# Shaping a helical minibinder against a Cytophagales ferredoxin

Cysteine is the signature residue of our target, a 2Fe-2S ferredoxin from Cytophagales. In this family, cysteine sulfurs hold the iron-sulfur cluster that carries electrons.

Here is the target: MPKVVIKNLKHKEFTFENSQHTILQGLQAAGQDFMFACGGKGRCTTCRVRVLEGAELLSELTAAEYKFATQGRLQPDERLTCQAQIITNHTTQHLVLYVPKPCQLPHLEYNE

And here is the 77-residue minibinder we began with: EDYDEILEEFEKPLLKIVKERKSGKKFTREFQKEENKFFDKYEEEIEDDDDDNDDFYFEFEDRALKMLNEFRKKLKQ

Here is the predicted structure of the unmutated complex.
């Protein structure tokens, strides 16, 4: 499994146990508090992240993500963590994420 | 406008959590627990086959983010 790094959460690192989980499910399984508002069903953009490195390790955009992208509510370098799945487990590449300010949880300290 | 009443019912318990909590892991758990309770209760009303559901989810997101931002301001004091 590729290593998942949240750069602006002090480069915290995760190794997800299952390759077919969404990013959000993997973070929840690791006990990392993360923002989501619509029950994780792709109905809002509060769970979005910027993907700094490793976008090729992720599943294709879902219909919900395409919809938000056409509305300008999801930028080209962003994915919804409730939709995007890590689909490869045969690389040494890292998935490097950045949590946008509006999606940051208020009790966590994000850097840079 | 049925969505206004639904959004108020969603917002009231979340605002209480925001105003009463200073920090900690419990804030996130309680906030998301109330969100899940709200969706469990109103899932049929917000999942109808009308395109207006997108406007409801947009308003929902906007209010949730404003509440979280208000909590952030309290932490900075």
């Amino acid at each position: 499994m590729p290593k998942v790094v949240i750069k602006n959460l002090k480069h915290k690192e995760f190794t997800f146990e299952n390759s077919q989980h969404t990013i959000l499910q993997g973070l929840q399984a690791a006990g990392q508090d993360f923002m989501f508002a619509c029950g994780g069903k792709g109905r809002c953009t509060t769970c979005r992240v910027r993907v700094l490195e490793g976008a090729e390790l992720l599943s294709e955009l879902t219909a919900a993500e395409y919809k938000f992208a056409t509305q300008g509510r999801l930028q080209p370098d962003e994915r919804l963590t409730c939709q995007a799945q890590i689909i490869t487990n045969h690389t040494t590449q890292h998935l490097v994420l950045y949590v946008p300010k509006p999606c940051q949880l208020p009790h966590l300290e994000y850097n840079e | 406008e049925d969505y206004d009443e639904i959004l108020e019912e969603f917002e009231k318990p979340l605002l209480k959590i925001v105003k009463e909590r200073k920090s900690g892991k419990k804030f996130t758990r309680e906030f998301q627990k109330e969100e899940n309770k709200f969706f469990d209760k109103y899932e049929e009303e917000i999942e109808d086959d009308d395109d207006d559901n997108d406007d409801f989810y947009f308003e929902f997101e906007d209010r949730a983010l404003k509440m979280l931002n208000e909590f952030r301001k309290k932490l900075k004091q």

Everything you will hear about structures and binding was computed, and none of it was measured. Each round made a few mutations in the template, meaning the best binder so far, and was judged against it. Our first template had no convincing placement on the target.

## Round 1: Gly24Val and Glu47Asn

Here's my read on Gly24Val, in the binder's second helix, with Glu47Asn, in the following loop: they probably made no real difference to predicted affinity. The binder found no reliable position before or after, so there were no contacts to interpret. We kept the template.

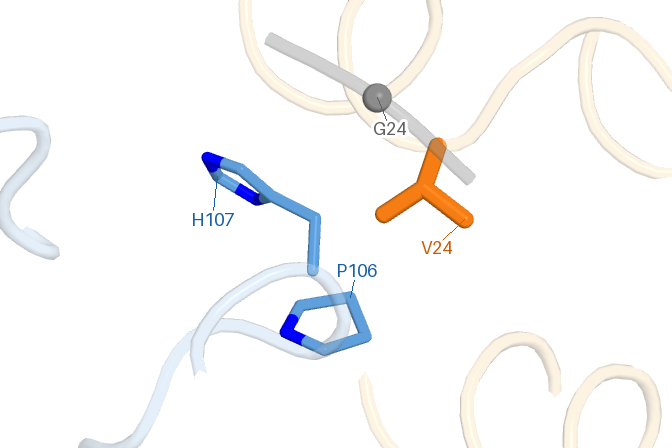
Gly24Val near target Pro106 and His107, with the old side chain gray, the new one orange and target residues blue. Dashes in these pictures mark polar contacts in a single prediction; the discussion ignores those that don't recur across predictions.

## Round 2: Leu65Ala and Phe71Leu

Our model suggested that Leu65Ala with Phe71Leu did not appreciably affect recognition of the target. Both shrank hydrophobic side chains on the third helix, but with the binder still unplaced, that told us little about either position. The template stayed.

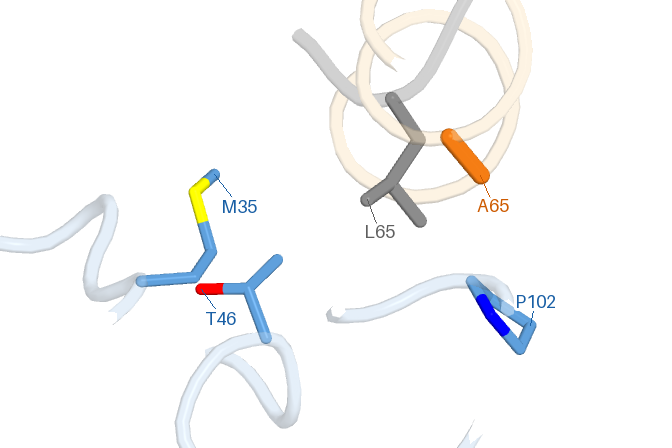
Leu65Ala with target Met35, Thr46 and Pro102.

## Round 3: Tyr57Met, Leu68Asn and Arg72Lys

My guess, from the modelling, is that Tyr57Met, Leu68Asn and Arg72Lys strengthened binding. Now, for the first time, we had a credible complex. Along the third helix, binder Met57 lay against target Arg43, Asn68 against target Met35, and Lys72 against target Pro106. Flexible methionine and lysine chains can mould to such surfaces, though we could not credit any one mutation. This became the template.

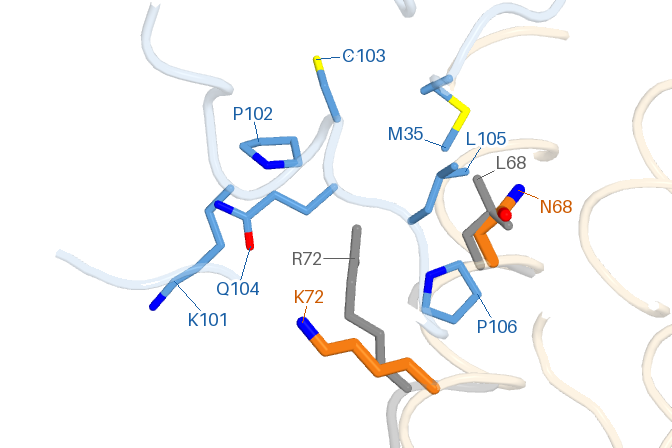
Arg72Lys and Leu68Asn with target Met35 and the stretch from Lys101 to Pro106.

## Round 4: Glu47Tyr, Met57Thr and Phe60His

With Glu47Tyr, Met57Thr and Phe60His applied, predicted binding was sharply reduced. In the template, the binder's loop residue Glu47 formed a salt bridge with target Arg43, while Met57 leaned on that arginine and Phe60 covered target Ala37. Removing the charge and making both packing residues smaller and more polar perhaps took too much at once. The complex lost its definition, and we kept the template.

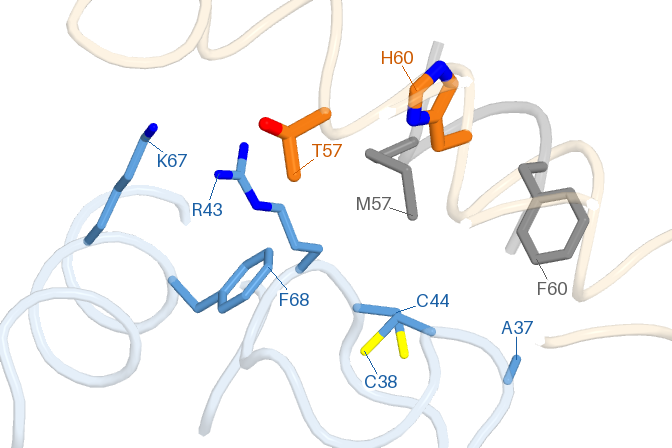
Met57Thr and Phe60His with target Ala37, Cys38, Arg43 and Cys44.

## Round 5: Gln32Leu and Asn36Ala

We tried Gln32Leu with Asn36Ala, both on the second helix; binding dropped, per the model. Binder Gln32 had hydrogen-bonded to the backbone of target Phe34 and rested on target Phe36, while binder Asn36 only grazed the same loop. Neither new side chain could hydrogen-bond, but without a dependable placement we could not tell which loss mattered. The template stood.

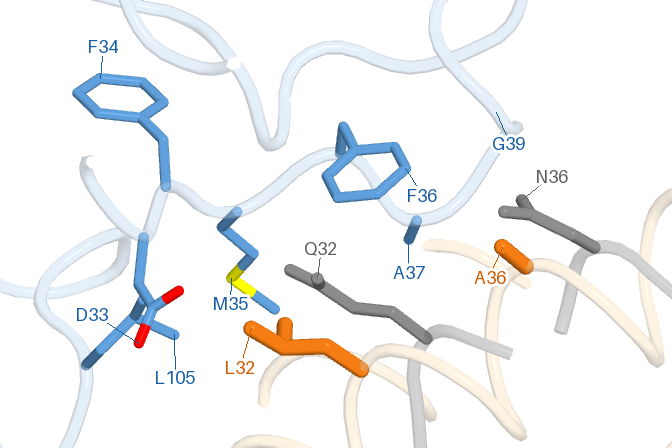
Gln32Leu and Asn36Ala with target Phe34, Met35, Phe36 and Ala37.

## Round 6: Asn36Gly and Phe39Tyr

My read on Asn36Gly with Phe39Tyr: probably no real change in predicted affinity. Binder Gly36 just brushed target Ala37. Tyr39 kept the old ring's contact with target Cys38 and added Ala37 and Cys44. Elsewhere, binder Leu65 reached target Met35, but salt bridges to target Asp33 and Arg43 disappeared. The gains and losses may have cancelled, and neither mutation was kept.

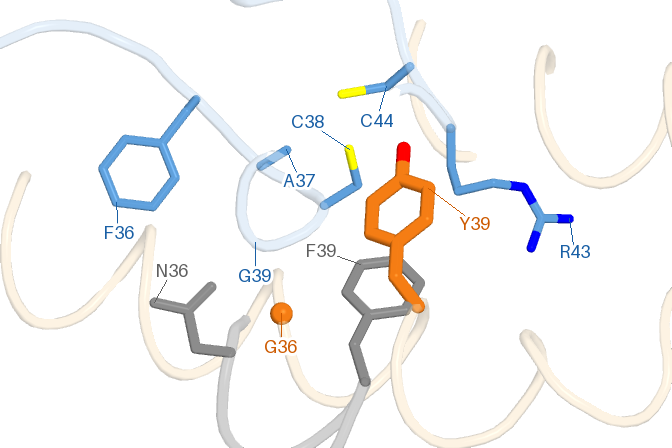
Phe39Tyr and Asn36Gly with target Ala37, Cys38, Gly39 and Cys44.

## Round 7: Thr28Ile, Glu61Leu and Leu65Ala

The model suggested that Thr28Ile, Glu61Leu and Leu65Ala severely hindered recognition. Consider what binder Glu61 had been doing from the third helix. It nestled against target Cys44, Thr45 and Thr46, hydrogen-bonded to Thr45's backbone and side chain, and formed salt bridges with Arg48 and Arg73. Leucine could make none of those polar bonds.

Binder Thr28 had also hydrogen-bonded to target His107, and Leu65 had covered target Thr46. With all three changed, no clear complex emerged, and the template stayed.

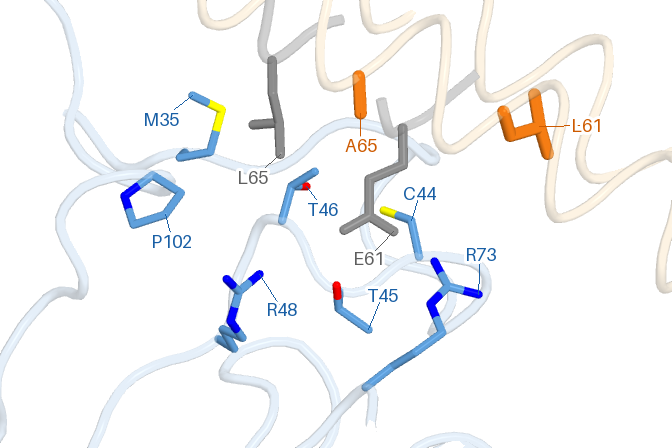
Glu61Leu and Leu65Ala, laid onto the template's pose, with target Thr45, Thr46, Arg48 and Arg73.

## Round 8: Thr28Met, Glu47Asp and Glu61Thr

My guess is that Thr28Met, Glu47Asp and Glu61Thr weakened binding, as the model predicted. Again the binder had no settled position. Threonine at 61 was polar, but short and uncharged, so it presumably could not hold the target's two arginines. Methionine at 28 lacked the hydroxyl, and aspartate shortened the loop's reach toward target Arg43. We carried none forward.

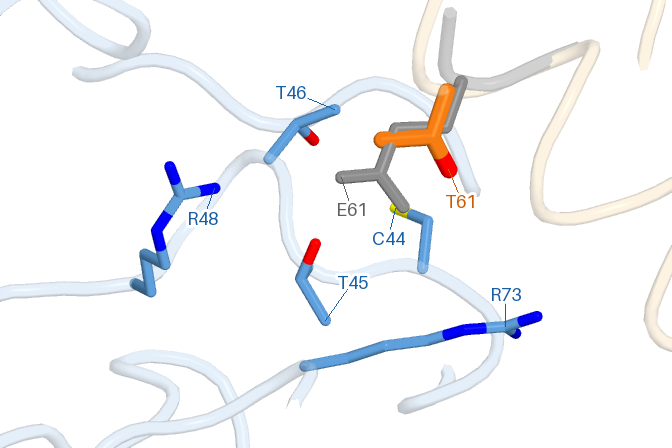
Glu61Thr with target Cys44, Thr45, Thr46, Arg48 and Arg73.

## Round 9: Gly24Pro, Lys25Arg and Glu35Ser

With Gly24Pro, Lys25Arg and Glu35Ser applied, predicted binding was enhanced. Near the start of the second helix, where proline is well tolerated, binder Pro24 traded glycine's backbone hydrogen bond to target His107 for packing against Pro106 and His107. Arg25 stayed on that histidine and added a salt bridge to target Asp33. Ser35, like the glutamate before it, sat on target Ala37.

Binder Phe31 and Leu65 also closed onto target Met35, and Asn68 bonded to the backbone of target Gln104, perhaps outweighing two salt bridges lost elsewhere. This became the template.

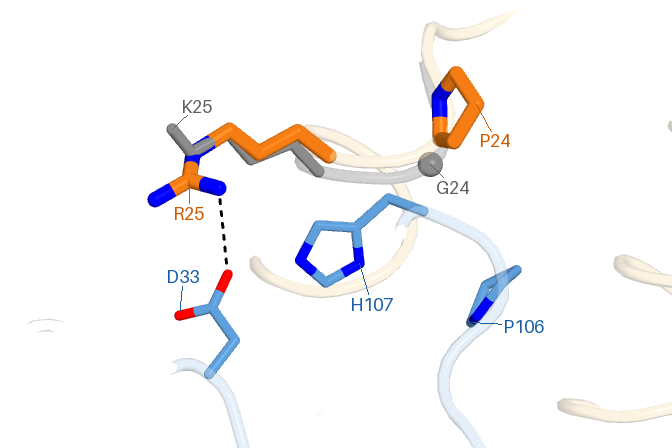
Lys25Arg and Gly24Pro with target Asp33, Pro106 and His107.

## Round 10: Phe39His, Phe60Leu and Asn68Tyr

We tried Phe39His, Phe60Leu and Asn68Tyr; modelled binding fell. Binder His39 held target Cys38 but let go of Arg43, and Leu60 no longer reached target Ala37. Tyr68 added packing on target Pro106 but gave up the bond to Gln104's backbone. The two phenylalanines and the small amide seemed the better fit, so we kept them.

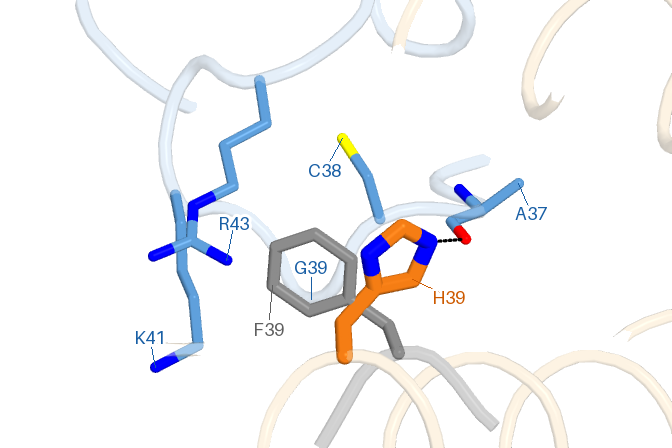
Phe39His with target Ala37, Cys38, Gly39 and Arg43.

## Round 11: Lys19Arg and Gln32Leu

Here's my read on Lys19Arg with Gln32Leu: probably a gain in predicted affinity. Position 19, on the first helix, made no lasting contact either way. Binder Leu32 replaced glutamine against target Phe36, a natural hydrophobic pairing, and nearby binder Ser35 and Asn36 gained hydrogen bonds to that loop's backbone.

Remember that Gln32Leu fared differently in round 5. Keeping Asn36 may have made the difference, though the template had changed too. We adopted both mutations.

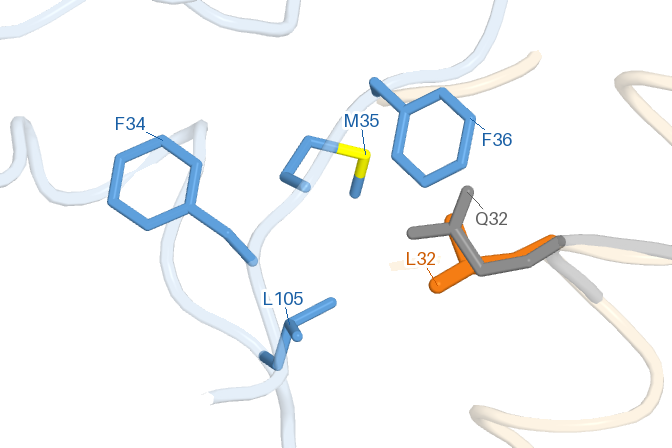
Gln32Leu with target Phe34, Met35, Phe36 and Leu105.

## Round 12: Ser35Asp and Glu61Arg

Our model suggested that Ser35Asp with Glu61Arg greatly hindered recognition. No trustworthy complex remained. Arginine at 61 would have put positive charge beside target Arg48 and Arg73, likely turning attraction into repulsion. Aspartate at 35 also removed the serine that had bonded to target Ala37's backbone. The template stayed.

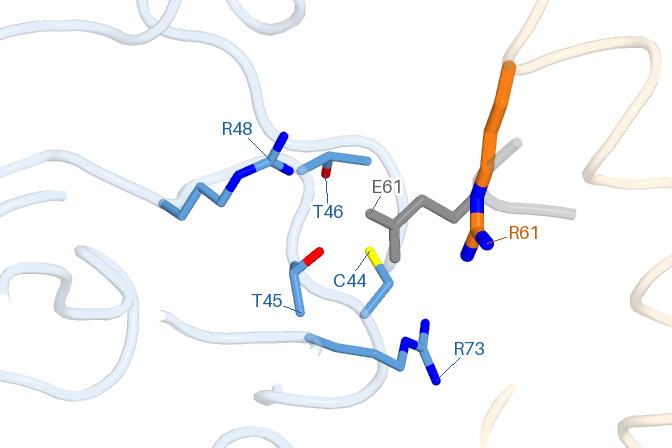
Glu61Arg, laid onto the template's pose, with target Thr45, Arg48 and Arg73.

## Round 13: Glu1Gln and Met67Ile

Going by the model, my guess is that Glu1Gln with Met67Ile strengthened binding. Neither the binder's first residue nor position 67, on the third helix, touched the target consistently, so direct contacts did not explain it. Elsewhere, binder Leu32 gained target Met35 and Leu75 gained target Pro106, while Ser35 lost its hydrogen bond and Met57 slipped off target Cys38. This became the template.

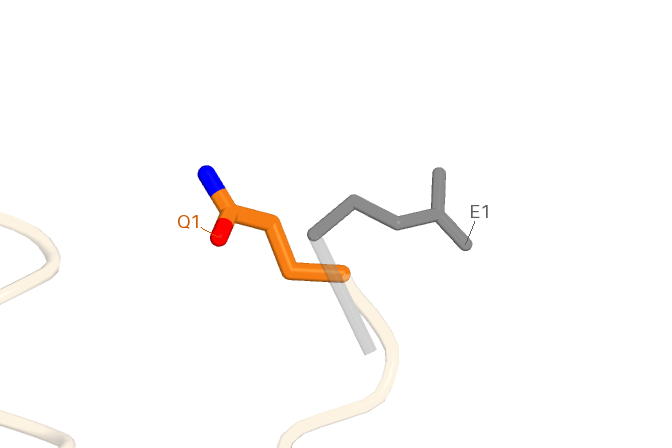
Glu1Gln, with no target residue close enough to be drawn.

## Round 14: Glu43Ala, Phe58Glu and Asn68His

With Glu43Ala, Phe58Glu and Asn68His applied, binding was presumably reduced, the model indicated. Binder Glu43, on the second helix, had bridged target Lys41 and Arg43; alanine reached neither. Glu58 touched target Arg73, as phenylalanine had, without forming a salt bridge. His68 kept asparagine's contacts and added target Pro106. Binder Glu61 also lost target Arg48, so lost charge pairs were a plausible cause. We kept the template.

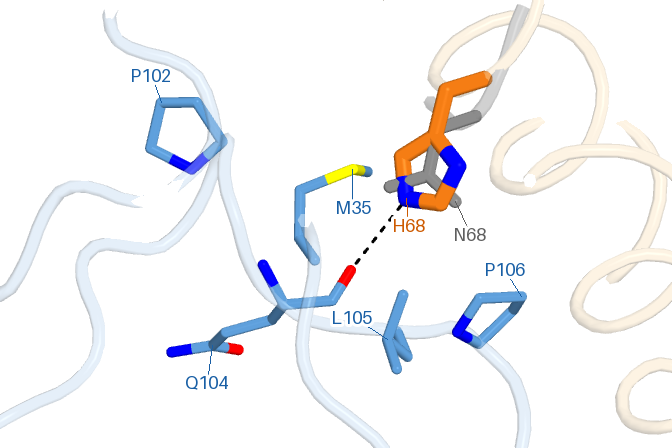
Asn68His with target Met35, Gln104 and Pro106.

## Round 15: Pro24Met and Glu47Phe

We tried Pro24Met with Glu47Phe; binding dropped steeply, per the model. Binder Met24 still touched target His107, and Phe47 settled on target Arg43, which glutamate had by now only skimmed. Yet binder Leu32 left target Met35, and Asn36 lost its hold on target Phe36 and Ala37. Perhaps the second helix had shifted, though the local contacts hardly explained so large a fall. The template stood.

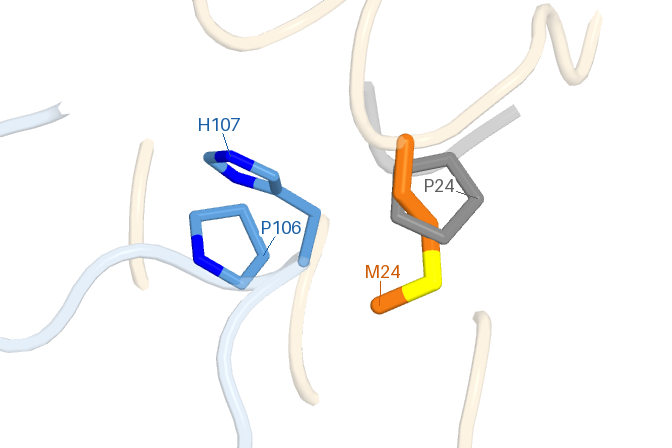
Pro24Met with target Pro106 and His107.

## Round 16: Thr28Met and Phe58Asp

My read on Thr28Met with Phe58Asp: probably a large loss in predicted affinity. Binder Met28 kept target Leu105 and His107 and reached Asp33, but lost the hydrogen bond. Asp58 replaced ring packing on target Arg73 with a salt bridge, while binder Leu32, Asn36 and Phe39 each shed a contact. A new charge pair apparently could not pay for all that, and we kept the template.

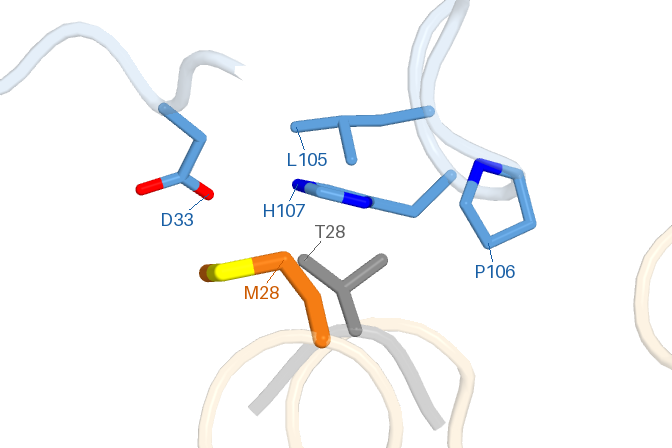
Thr28Met with target Asp33, Leu105, Pro106 and His107.

## Round 17: Arg21Val and Glu47Gly

The model suggested that Arg21Val with Glu47Gly enhanced recognition. Both sat in binder loops. Position 21 had no persistent target contact before or after, and glycine merely gave up a faint touch on target Arg43. The loops may have suited the fold better, but the contacts offered no explanation. This became the template.

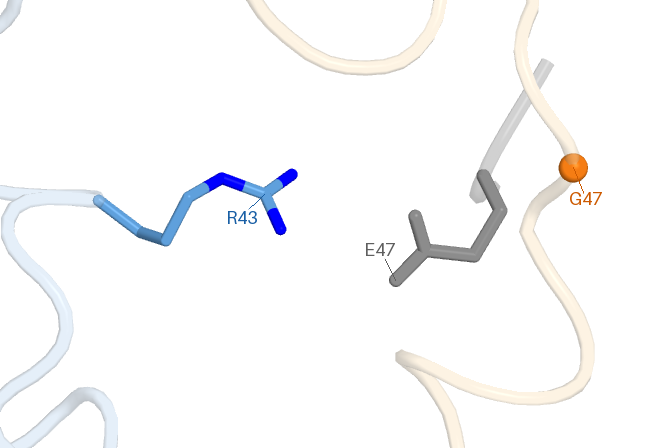
Glu47Gly with target Arg43.

## Round 18: Glu43Trp, Glu61Ile and Phe71Lys

My guess is that Glu43Trp, Glu61Ile and Phe71Lys greatly weakened binding, as the model predicted. Binder Ile61 still touched target Cys44 and Thr46, but all of glutamate's polar bonds were gone. Trp43 exchanged its salt bridges for packing on target Arg43, and Lys71 replaced a ring against target Pro106. Binder Asp40 picked up target Lys41 and Arg43, apparently too little to compensate. The template stayed.

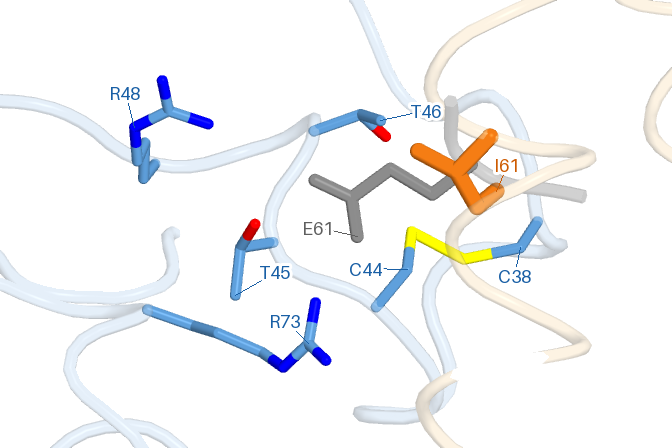
Glu61Ile with target Cys44, Thr45, Thr46, Arg48 and Arg73.

## What this target wants

The best design came from round 17 and carried the mutations of rounds 3, 9, 11, 13 and 17. It was predicted to bind far better than the start, with a well-defined interface.

Here is its sequence: QDYDEILEEFEKPLLKIVREVKSPRKFTREFLKESNKFFDKYEEEIGDDDDDNDDFMFEFEDRALKINNEFKKKLKQ

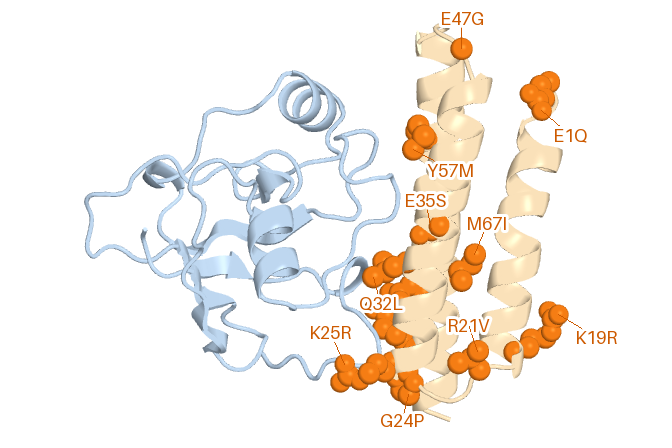
The final complex, with the target pale blue, the binder pale orange and side chains that differ from the start as orange spheres.

So what did the predictions favor? First, glutamate at binder position 61, bonded to target Thr45 between Arg48 and Arg73. Every variant replacing it fared worse, although each carried other mutations. Binder Glu43 and Asp54 added charge pairs with the target's Lys41, Arg43 and Lys67.

Second, they favored nonpolar cover for the target's loops: binder Phe31 and Leu32 on Met35, Phe60 on Ala37, Phe39 on Cys38, and Met57 on Arg43. Binder Leu65 covered target Thr46 and Pro102, while Pro24, Phe27, Phe71 and Leu75 surrounded target Pro106.

Third, they favored well-placed hydrogen bonds: binder Thr28 to target His107, and binder Asn36, Asn68 and Lys72 to the target's backbone.

As for what to avoid, predicted binding suffered in variants with hydrophobic residues at 28, acids replacing Phe58, or rings at 47 or 68, though none was tested alone. Above all, the predictions favored keeping hydrophobic or positive side chains out of position 61, where the target's arginines called for an acid.